# Side-chain choices for a minibinder against a pentapeptide repeat protein

The surface this binder covers, on a pentapeptide repeat protein from Bacillota, is mostly loops. It presents aromatic and aliphatic side chains, scattered charges and exposed backbone, with a few strand residues completing the site.

Target sequence: MFGANLRGADLSNANLSCASMDQMIWDIHTVFYPLQCPDSGSYIGYKKASGLVVELEIPADARRSSATSRKCRASKAKVLSITDINGNPAGGQVKSNYDPDFVYTIGEIVEVSDFDDDRWNECSTGIHHFITRAEAVIYK

Starting binder, 94 residues: SLRRRAERSVARHYRKLAPYLARPGLTLEQRLYVVIHALKQIVAEFFANVKNPKLPENKALLLAIIKRQFKGDLPEAEVEKRFKYVFDAKDHDP

Structure prediction before any mutation:
Amino acid sequence: MFGANLRGADLSNANLSCASMDQMIWDIHTVFYPLQCPDSGSYIGYKKASGLVVELEIPADARRSSATSRKCRASKAKVLSITDINGNPAGGQVKSNYDPDFVYTIGEIVEVSDFDDDRWNECSTGIHHFITRAEAVIYK
Amino acid sequence: SLRRRAERSVARHYRKLAPYLARPGLTLEQRLYVVIHALKQIVAEFFANVKNPKLPENKALLLAIIKRQFKGDLPEAEVEKRFKYVFDAKDHDP
């Protein structure tokens, strides 16, 4: 049984931030397989901040990690755009929901100094993001 | 009692995973994926249903039950490490 009805099992568990970040997609045959994000090269990711969607370029030299959920973490990212949920431009910068001193500014690189390389620590330090914009839009 | 409720919750979530854990030839990473999935659900249910889940005695009780249930699936130190991370997790996303 896959992913669709983990939703039924997961409704009672949706209250924790770590648990609520993920819709578990799991299949025992793929458990140890690659990161949810590309394991090399640069790529585009998306996150929600203060109700807006921040488009990020994860550079090739960024450390990156993911495990049991679609949410990924990276050591650094360049801010490409900031848009509302409908895709309309929404200013040149936005503050983090969780750290008021952390600001995403178009054109600038954001970085965390203490990136946690342990993939199983899924809520740990890093710039969290999703691979698709749609995932970021529905994230709370 | 809190103990009996926690034991039933842990057993229920473990039972869902038993077919996967029973497969031969699982690597450590495969076992970690399955066990961590269970830990996240067990901890979420504990926080949803227990009045003061973070009290040290309540956390210690849940950990003891989890260690006992997952004996043989992962080293005890690994179970404790992963439980601590899940139980104490805060979102460190800036």
């Amino acid at each position: 049984m896959f992913g669709a009805n983990l939703r039924g099992a997961d409704l009672s568990n949706a209250n924790l931030s770590c648990a609520s970040m993920d819709q578990m997609i799991w299949d025992i045959h793929t458990v140890f397989y690659p990161l949810q994000c590309p394991d090399s090269g640069s790529y585009i990711g998306y996150k929600k901040a203060s109700g807006l969607v921040v488009e990020l370029e994860i550079p090739a030299d960024a450390r990156r990690s993911s495990a049991t959920s679609r949410k990924c973490r990276a050591s650094k990212a360049k801010v490409l755009s900031i848009t509302d949920i409908n895709g309309n431009p929404a200013g040149g910068q936005v503050k983090s929901n969780y750290d008021p001193d952390f600001v995403y500014t178009i054109g600038e690189i954001v970085e965390v100094s203490d990136f946690d390389d342990d993939r199983w620590n899924e809520c740990s330090t890093g710039i969290h993001h999703f691979i698709t914009r749609a995932e970021a839009v529905i994230y709370k | 009692s809190l103990r009996r409720r926690a034991e039933r919750s842990v057993a229920r979530h473990y039972r869902k995973l038993a077919p996967y854990l029973a497969r031969p030839g699982l690597t450590l990473e495969q076992r970690l994926y399955v066990v961590i999935h269970a830990l996240k659900q067990i901890v979420a249910e504990f926080f949803a249903n227990v009045k003061n889940p973070k009290l040290p005695e309540n956390k210690a009780l849940l950990l003891a039950i989890i260690k006992r249930q997952f004996k043989g699936d992962l080293p005890e130190a690994e179970v404790e490490k992963r439980f601590k991370y899940v139980f104490d997790a805060k979102d460190h996303d800036p």

All structures and binding effects here are inferred by computation, with none observed in an experiment.

In the starting model, the binder's second helix lies across target Trp26, Phe32 and Trp120. Its fourth helix meets target Asp118 and Asn121, and its tail runs along the target from Cys123 to His128. Each trial makes one mutation in the running best and is compared with it.

## Trial 1: threonine 27 to phenylalanine

Phenylalanine at this binder loop position is predicted to be tolerated. Threonine has no lasting target contact, whereas the ring rests against target Val31, and binder Gln30 gains hydrogen bonds to the backbone of target Ile28 and Thr30. The added contacts bring no net benefit, so the starting design stays.

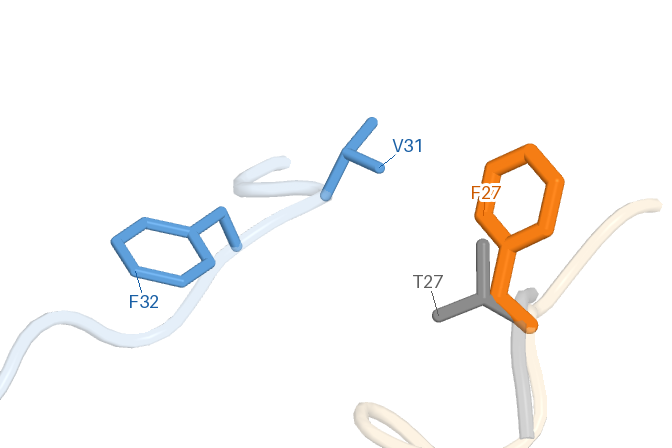
Threonine 27 to phenylalanine, with the old side chain gray, the new one orange, and target Val31 and Phe32 blue. Throughout, dashed lines are the polar contacts of just the one model drawn; the text goes by what most predictions agree on, which may be fewer bonds.

## Trial 2: histidine 37 to threonine

Threonine comes out ahead in the prediction and enters the running best. On the binder's second helix, histidine presses against target Met24 and Trp26, while threonine only grazes target Met24 and Thr68. One reading is that the imidazole ring is too bulky for this spot.

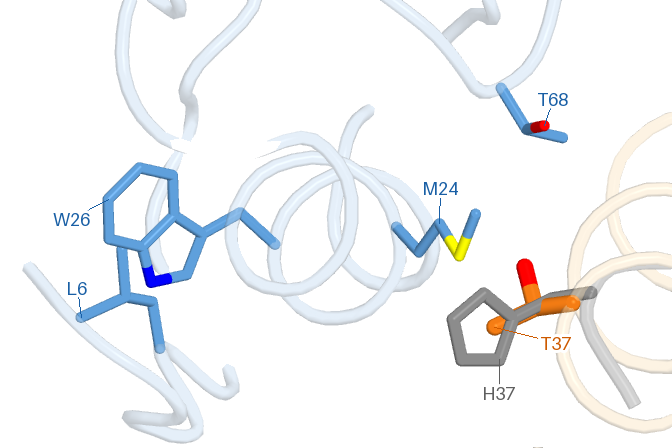
Histidine 37 to threonine, with target Met24, Trp26 and Thr68.

## Trial 3: leucine 17 to tyrosine

Tyrosine leaves the score about level and is not kept. Binder Leu17, on the first helix, touches target Trp26 in the starting design but has no stable partner in the running best. Tyrosine finds none either, although the binder shifts.

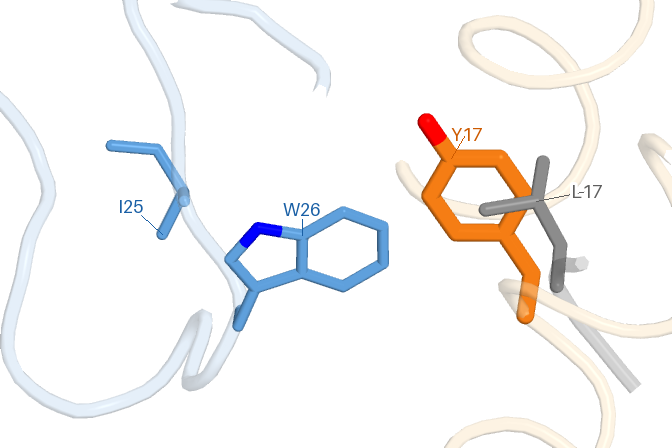
Leucine 17 to tyrosine, with target Ile25 and Trp26.

## Trial 4: tyrosine 20 to glutamate

Glutamate is predicted to be damaging. Binder Tyr20, on the first helix, lies against target Ile28, whereas glutamate hardly reaches target Ile28 and His29. A charged carboxylate is probably a poor substitute for a ring covering a hydrophobic side chain.

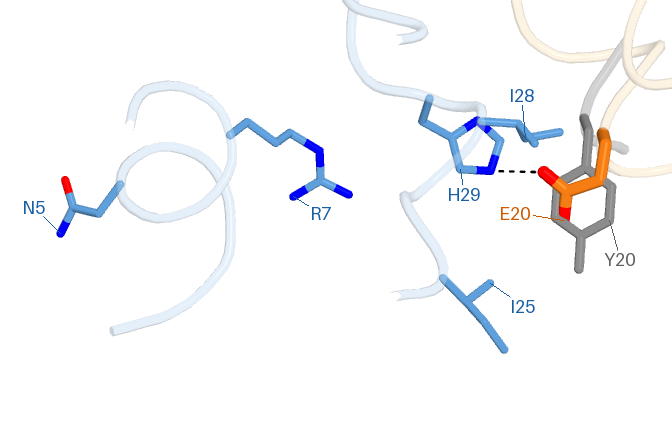
Tyrosine 20 to glutamate, with target Ile28 and His29.

## Trial 5: leucine 17 to serine

Serine is neutral in the prediction, so leucine stays. Neither holds a target contact, though the binder repositions, bringing its Tyr33 against target Val31 and its Val34 against target Phe32. With both large and small replacements tolerated, position 17 appears to contribute little.

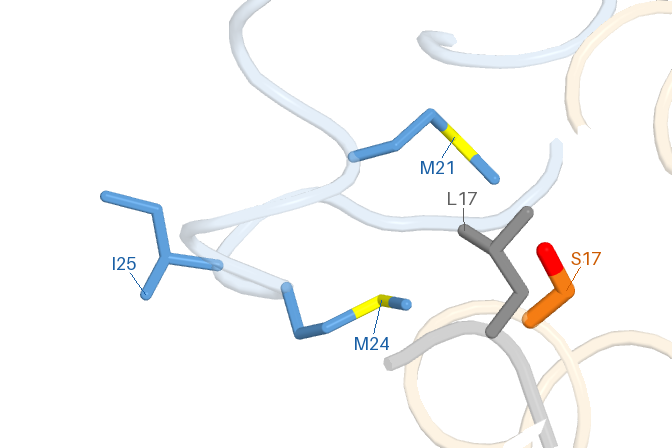
Leucine 17 to serine, with target Met21, Met24 and Ile25.

## Trial 6: glutamate 29 to isoleucine

The isoleucine variant is inferior by the score. Binder Glu29, on the second helix, leans on target Trp120 and forms a salt bridge with target Arg119. Isoleucine retains only the tryptophan contact. The lost charge pair likely outweighs new packing by binder Tyr33 and Ile36.

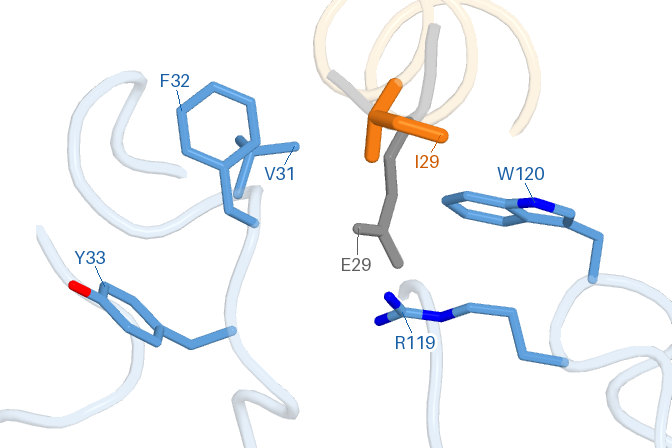
Glutamate 29 to isoleucine, with target Arg119 and Trp120.

## Trial 7: aspartate 93 to leucine

Leucine comes out behind in the prediction. In the binder's tail, Asp93 makes a salt bridge with target Lys47 and sits against target His128, hydrogen bonding to its backbone. Leucine can form neither polar interaction, which plausibly explains why it loses contact as the binder moves.

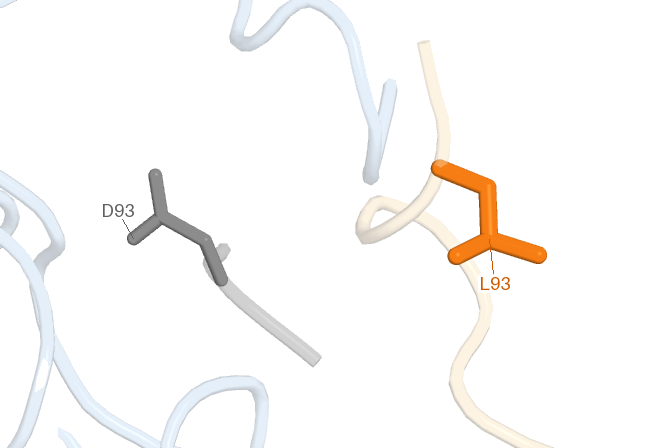
Aspartate 93 to leucine, with the old binder overlaid on the new pose and no target residue near enough to draw.

## Trial 8: histidine 92 to tyrosine

Tyrosine is predicted to be tolerated, but is not carried forward. Despite a shift in pose, either tail residue makes a backbone-to-backbone hydrogen bond with target Cys123 and lies along target Ser124 and Thr125. That bond needs no particular side chain, which may explain the tolerance.

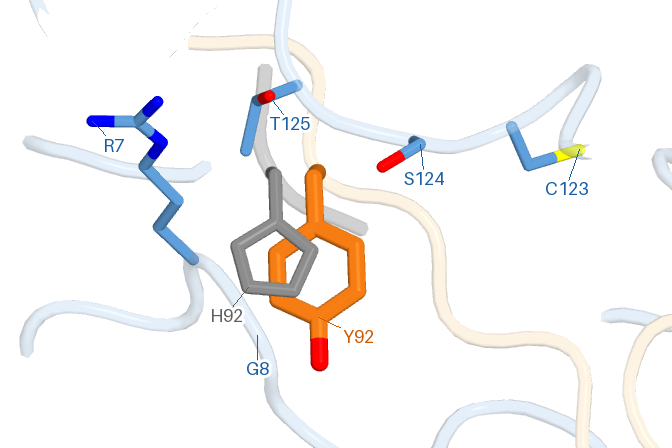
Histidine 92 to tyrosine, with target Cys123, Ser124 and Thr125.

## Trial 9: lysine 59 to glutamine

Glutamine makes no appreciable difference to the score, and lysine remains. The binder settles differently, but neither residue engages the target from this position on the third helix.

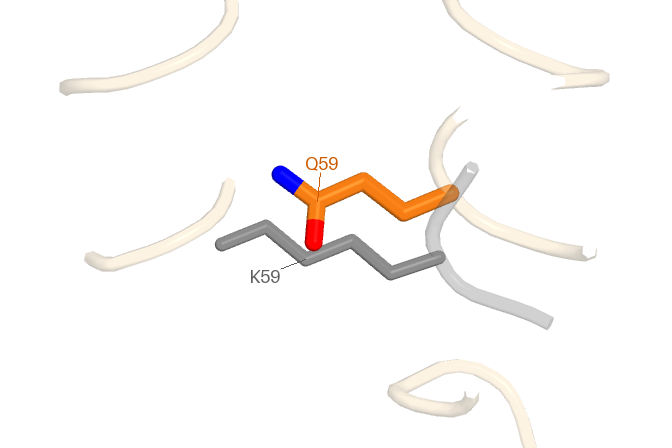
Lysine 59 to glutamine, with no target residue close enough to show.

## Trial 10: arginine 82 to tryptophan

The prediction puts tryptophan behind the running best. Binder Arg82, on the fourth helix, pairs with target Asp118 while resting on target Trp120. Tryptophan preserves the packing but loses the salt bridge. In the altered pose, binder Tyr85 hydrogen bonds to target Asp118, apparently without making up for the missing charge.

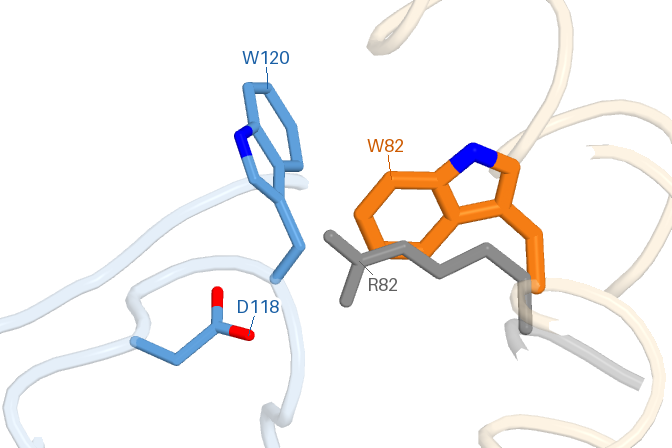
Arginine 82 to tryptophan, with target Asp118 and Trp120.

## Trial 11: histidine 92 to lysine

The lysine variant is superior by the score and becomes the running best. Lysine keeps histidine's backbone bond to target Cys123 and its packing against target Ser124 and Thr125. The binder shifts, and its Tyr33 and Val34 meet target Val31 and Phe32, respectively. Those gains also appear in trials 5 and 10 without improvement, so the contacts do not explain this result.

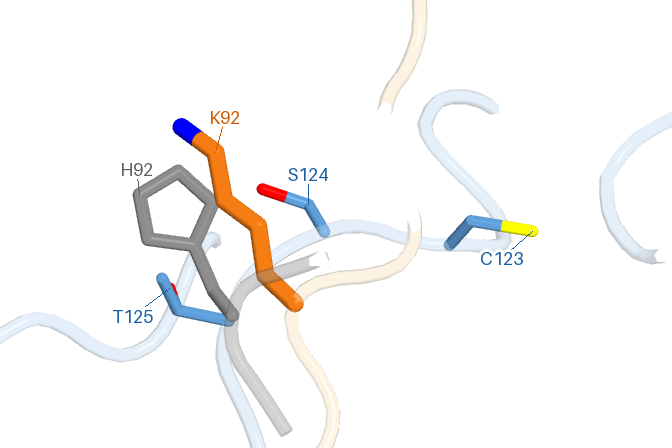
Histidine 92 to lysine, with target Cys123, Ser124 and Thr125.

## Trial 12: lysine 40 to glycine

Glycine here is predicted to be damaging. From the second helix, binder Lys40 touches target Ala19, hydrogen bonds to target Thr68 and forms a salt bridge with target Glu122. Glycine gives all this up, and the shifted binder's Tyr20 leaves target Val31. Glycine's flexibility may also destabilize the helix.

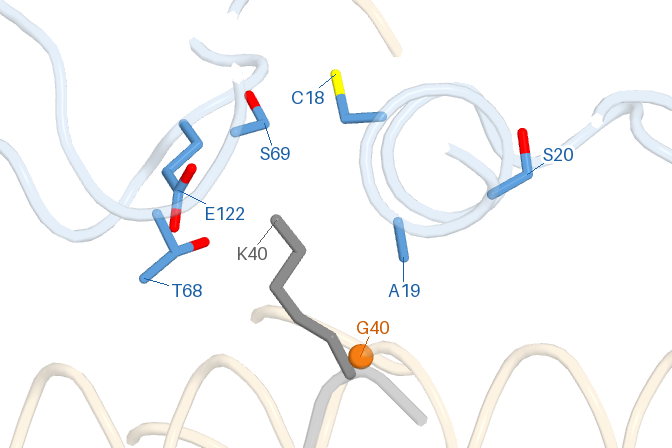
Lysine 40 to glycine, with target Ala19, Thr68 and Glu122.

## Trial 13: aspartate 93 to valine

Valine comes out far behind in the prediction. It loses aspartate's bonds to target Lys47 and His128, merely brushing target Tyr98 and His128. As the pose changes, binder Lys92 loses target Thr125, and binder Pro94 loses target Tyr104 and Ile127. This wider loosening suggests that aspartate positions the surrounding tail.

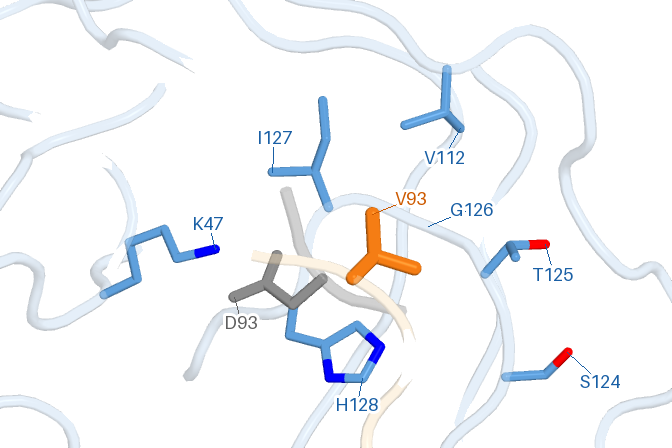
Aspartate 93 to valine, with target Lys47, Thr125, Ile127 and His128.

## Trial 14: glutamine 30 to isoleucine

By the score, isoleucine is inferior. Binder Gln30, on the second helix, rests against target Phe32, while isoleucine only skims target Thr30 and Tyr33. The binder moves: its Tyr20 trades target Ile28 and Val31 for Ile25, and its Leu26 leaves target Phe32. The branched side chain may fit poorly despite being more hydrophobic.

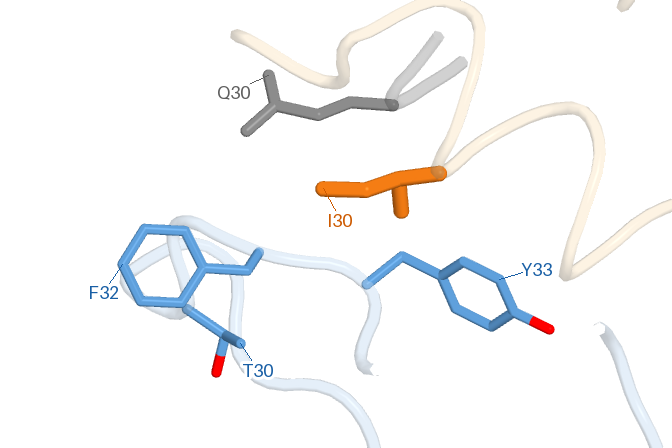
Glutamine 30 to isoleucine, with target Thr30, Phe32 and Tyr33.

## Trial 15: aspartate 93 to glutamine

Glutamine is predicted to be damaging. It hydrogen bonds to target Lys47, Tyr98 and His128, but lacks aspartate's salt bridge, and binder Pro94 exchanges target Ile127 for Val112. Together with leucine and valine, this suggests that the site favors a negative charge and that polarity alone is insufficient.

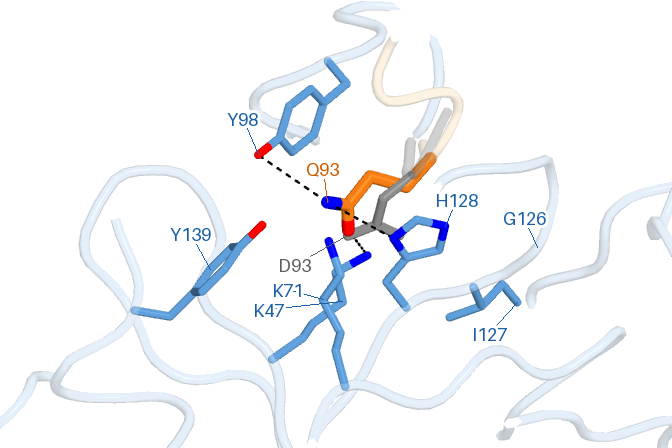
Aspartate 93 to glutamine, with target Lys47, Tyr98 and His128.

## Trial 16: threonine 37 to valine

Valine comes out level in the prediction, so threonine stays. Threonine only lightly touches target Thr68, while valine nestles against target Trp26 and Thr68. Their shared small, branched shape seems to matter more than the hydroxyl group.

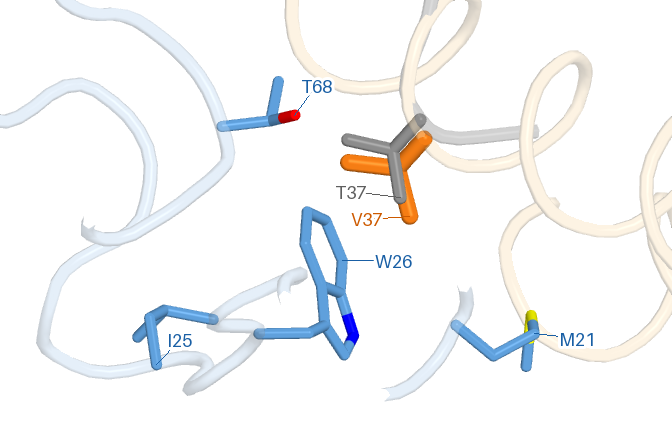
Threonine 37 to valine, with target Trp26 and Thr68.

## Trial 17: phenylalanine 47 to tryptophan

Tryptophan is predicted to be advantageous and joins the running best. Binder Phe47, on the second helix, touches target Leu16 at the start but by now has no persistent contact. The larger ring just brushes target Asn13, too little to explain the gain.

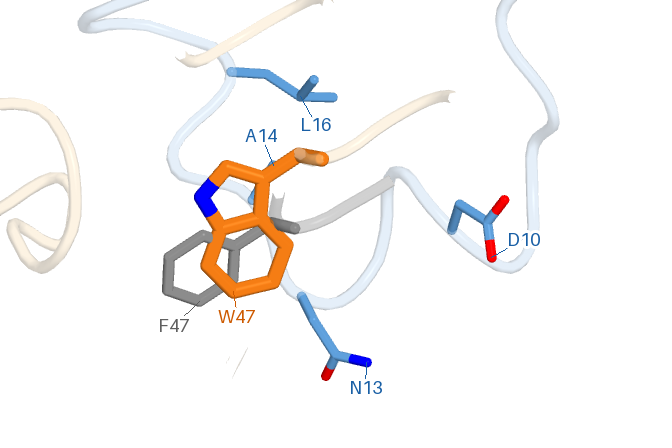
Phenylalanine 47 to tryptophan, with target Asn13 and Leu16.

## Trial 18: tyrosine 85 to asparagine

Asparagine falls behind in the prediction. From the fourth helix, binder Tyr85 lies against target Cys18 and Asn121 and hydrogen bonds to the backbone of target Cys123 and Ser124. Asparagine bonds only to target Asn121, probably lacking both the reach and the surface of the ring.

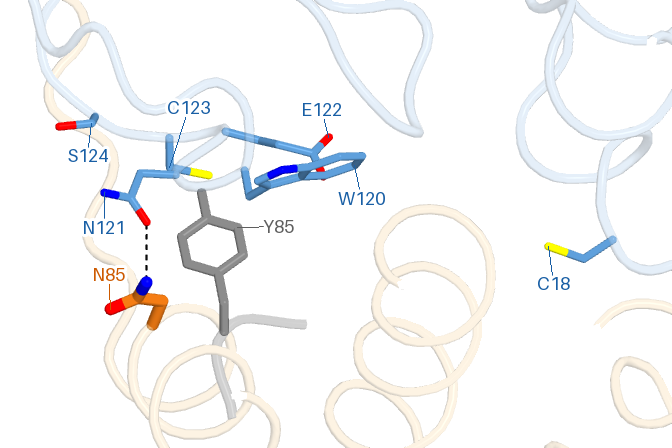
Tyrosine 85 to asparagine, with target Cys18, Asn121, Cys123 and Ser124.

## Trial 19: tyrosine 20 to phenylalanine

Phenylalanine is predicted to be tolerated, and the running best is unchanged. Binder Tyr20 covers target Ile28, Val31 and Phe32, and phenylalanine retains all but the last. Set beside the glutamate result, this suggests that the ring matters and the hydroxyl is dispensable.

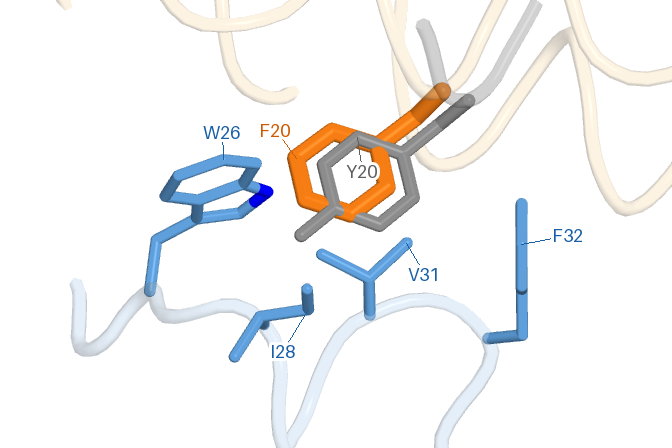
Tyrosine 20 to phenylalanine, with target Ile28, Val31 and Phe32.

## The resulting design

The best design overall carries histidine 37 to threonine, histidine 92 to lysine and phenylalanine 47 to tryptophan. It is far superior to the start by the score, and its interface is predicted with confidence.

Final sequence: SLRRRAERSVARHYRKLAPYLARPGLTLEQRLYVVITALKQIVAEFWANVKNPKLPENKALLLAIIKRQFKGDLPEAEVEKRFKYVFDAKDKDP

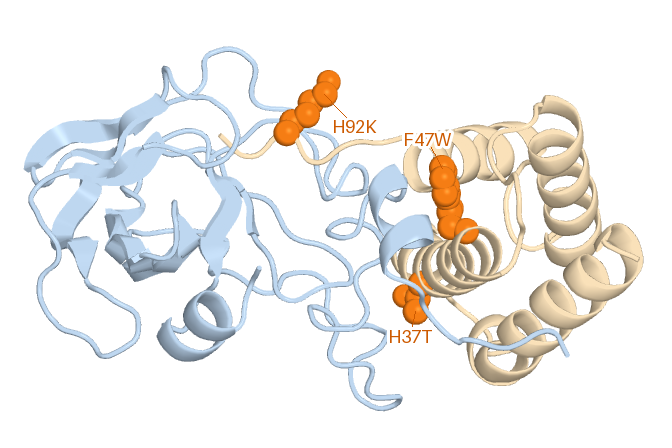
The whole final complex, with the target pale blue, the binder pale orange and side chains that differ from the start as orange spheres.

## What this target wants from a binder

The predictions favor matched charges: binder Glu29 with target Arg119, binder Lys40 with target Glu122, binder Arg82 with target Asp118, and binder Asp93 with target Lys47. They also favor an aromatic ring at binder position 20, tyrosine at 85, glutamine over isoleucine at 30, and a small branched residue at 37. Lysine at 92 and tryptophan at 47 are preferred for unclear reasons, while positions 17, 27 and 59 accept the replacements tried.

In the final model, binder Leu32, Tyr33 and Ile36 gather around target Trp120, binder Asp91 pairs with target Lys71, and binder Pro94 rests on target Phe102 and Ile127, though no trial tests these positions directly.

The predictions argue against removing the tested charge pairs, especially by placing valine at binder position 93, and against replacing the rings at 20 and 85 with smaller polar side chains.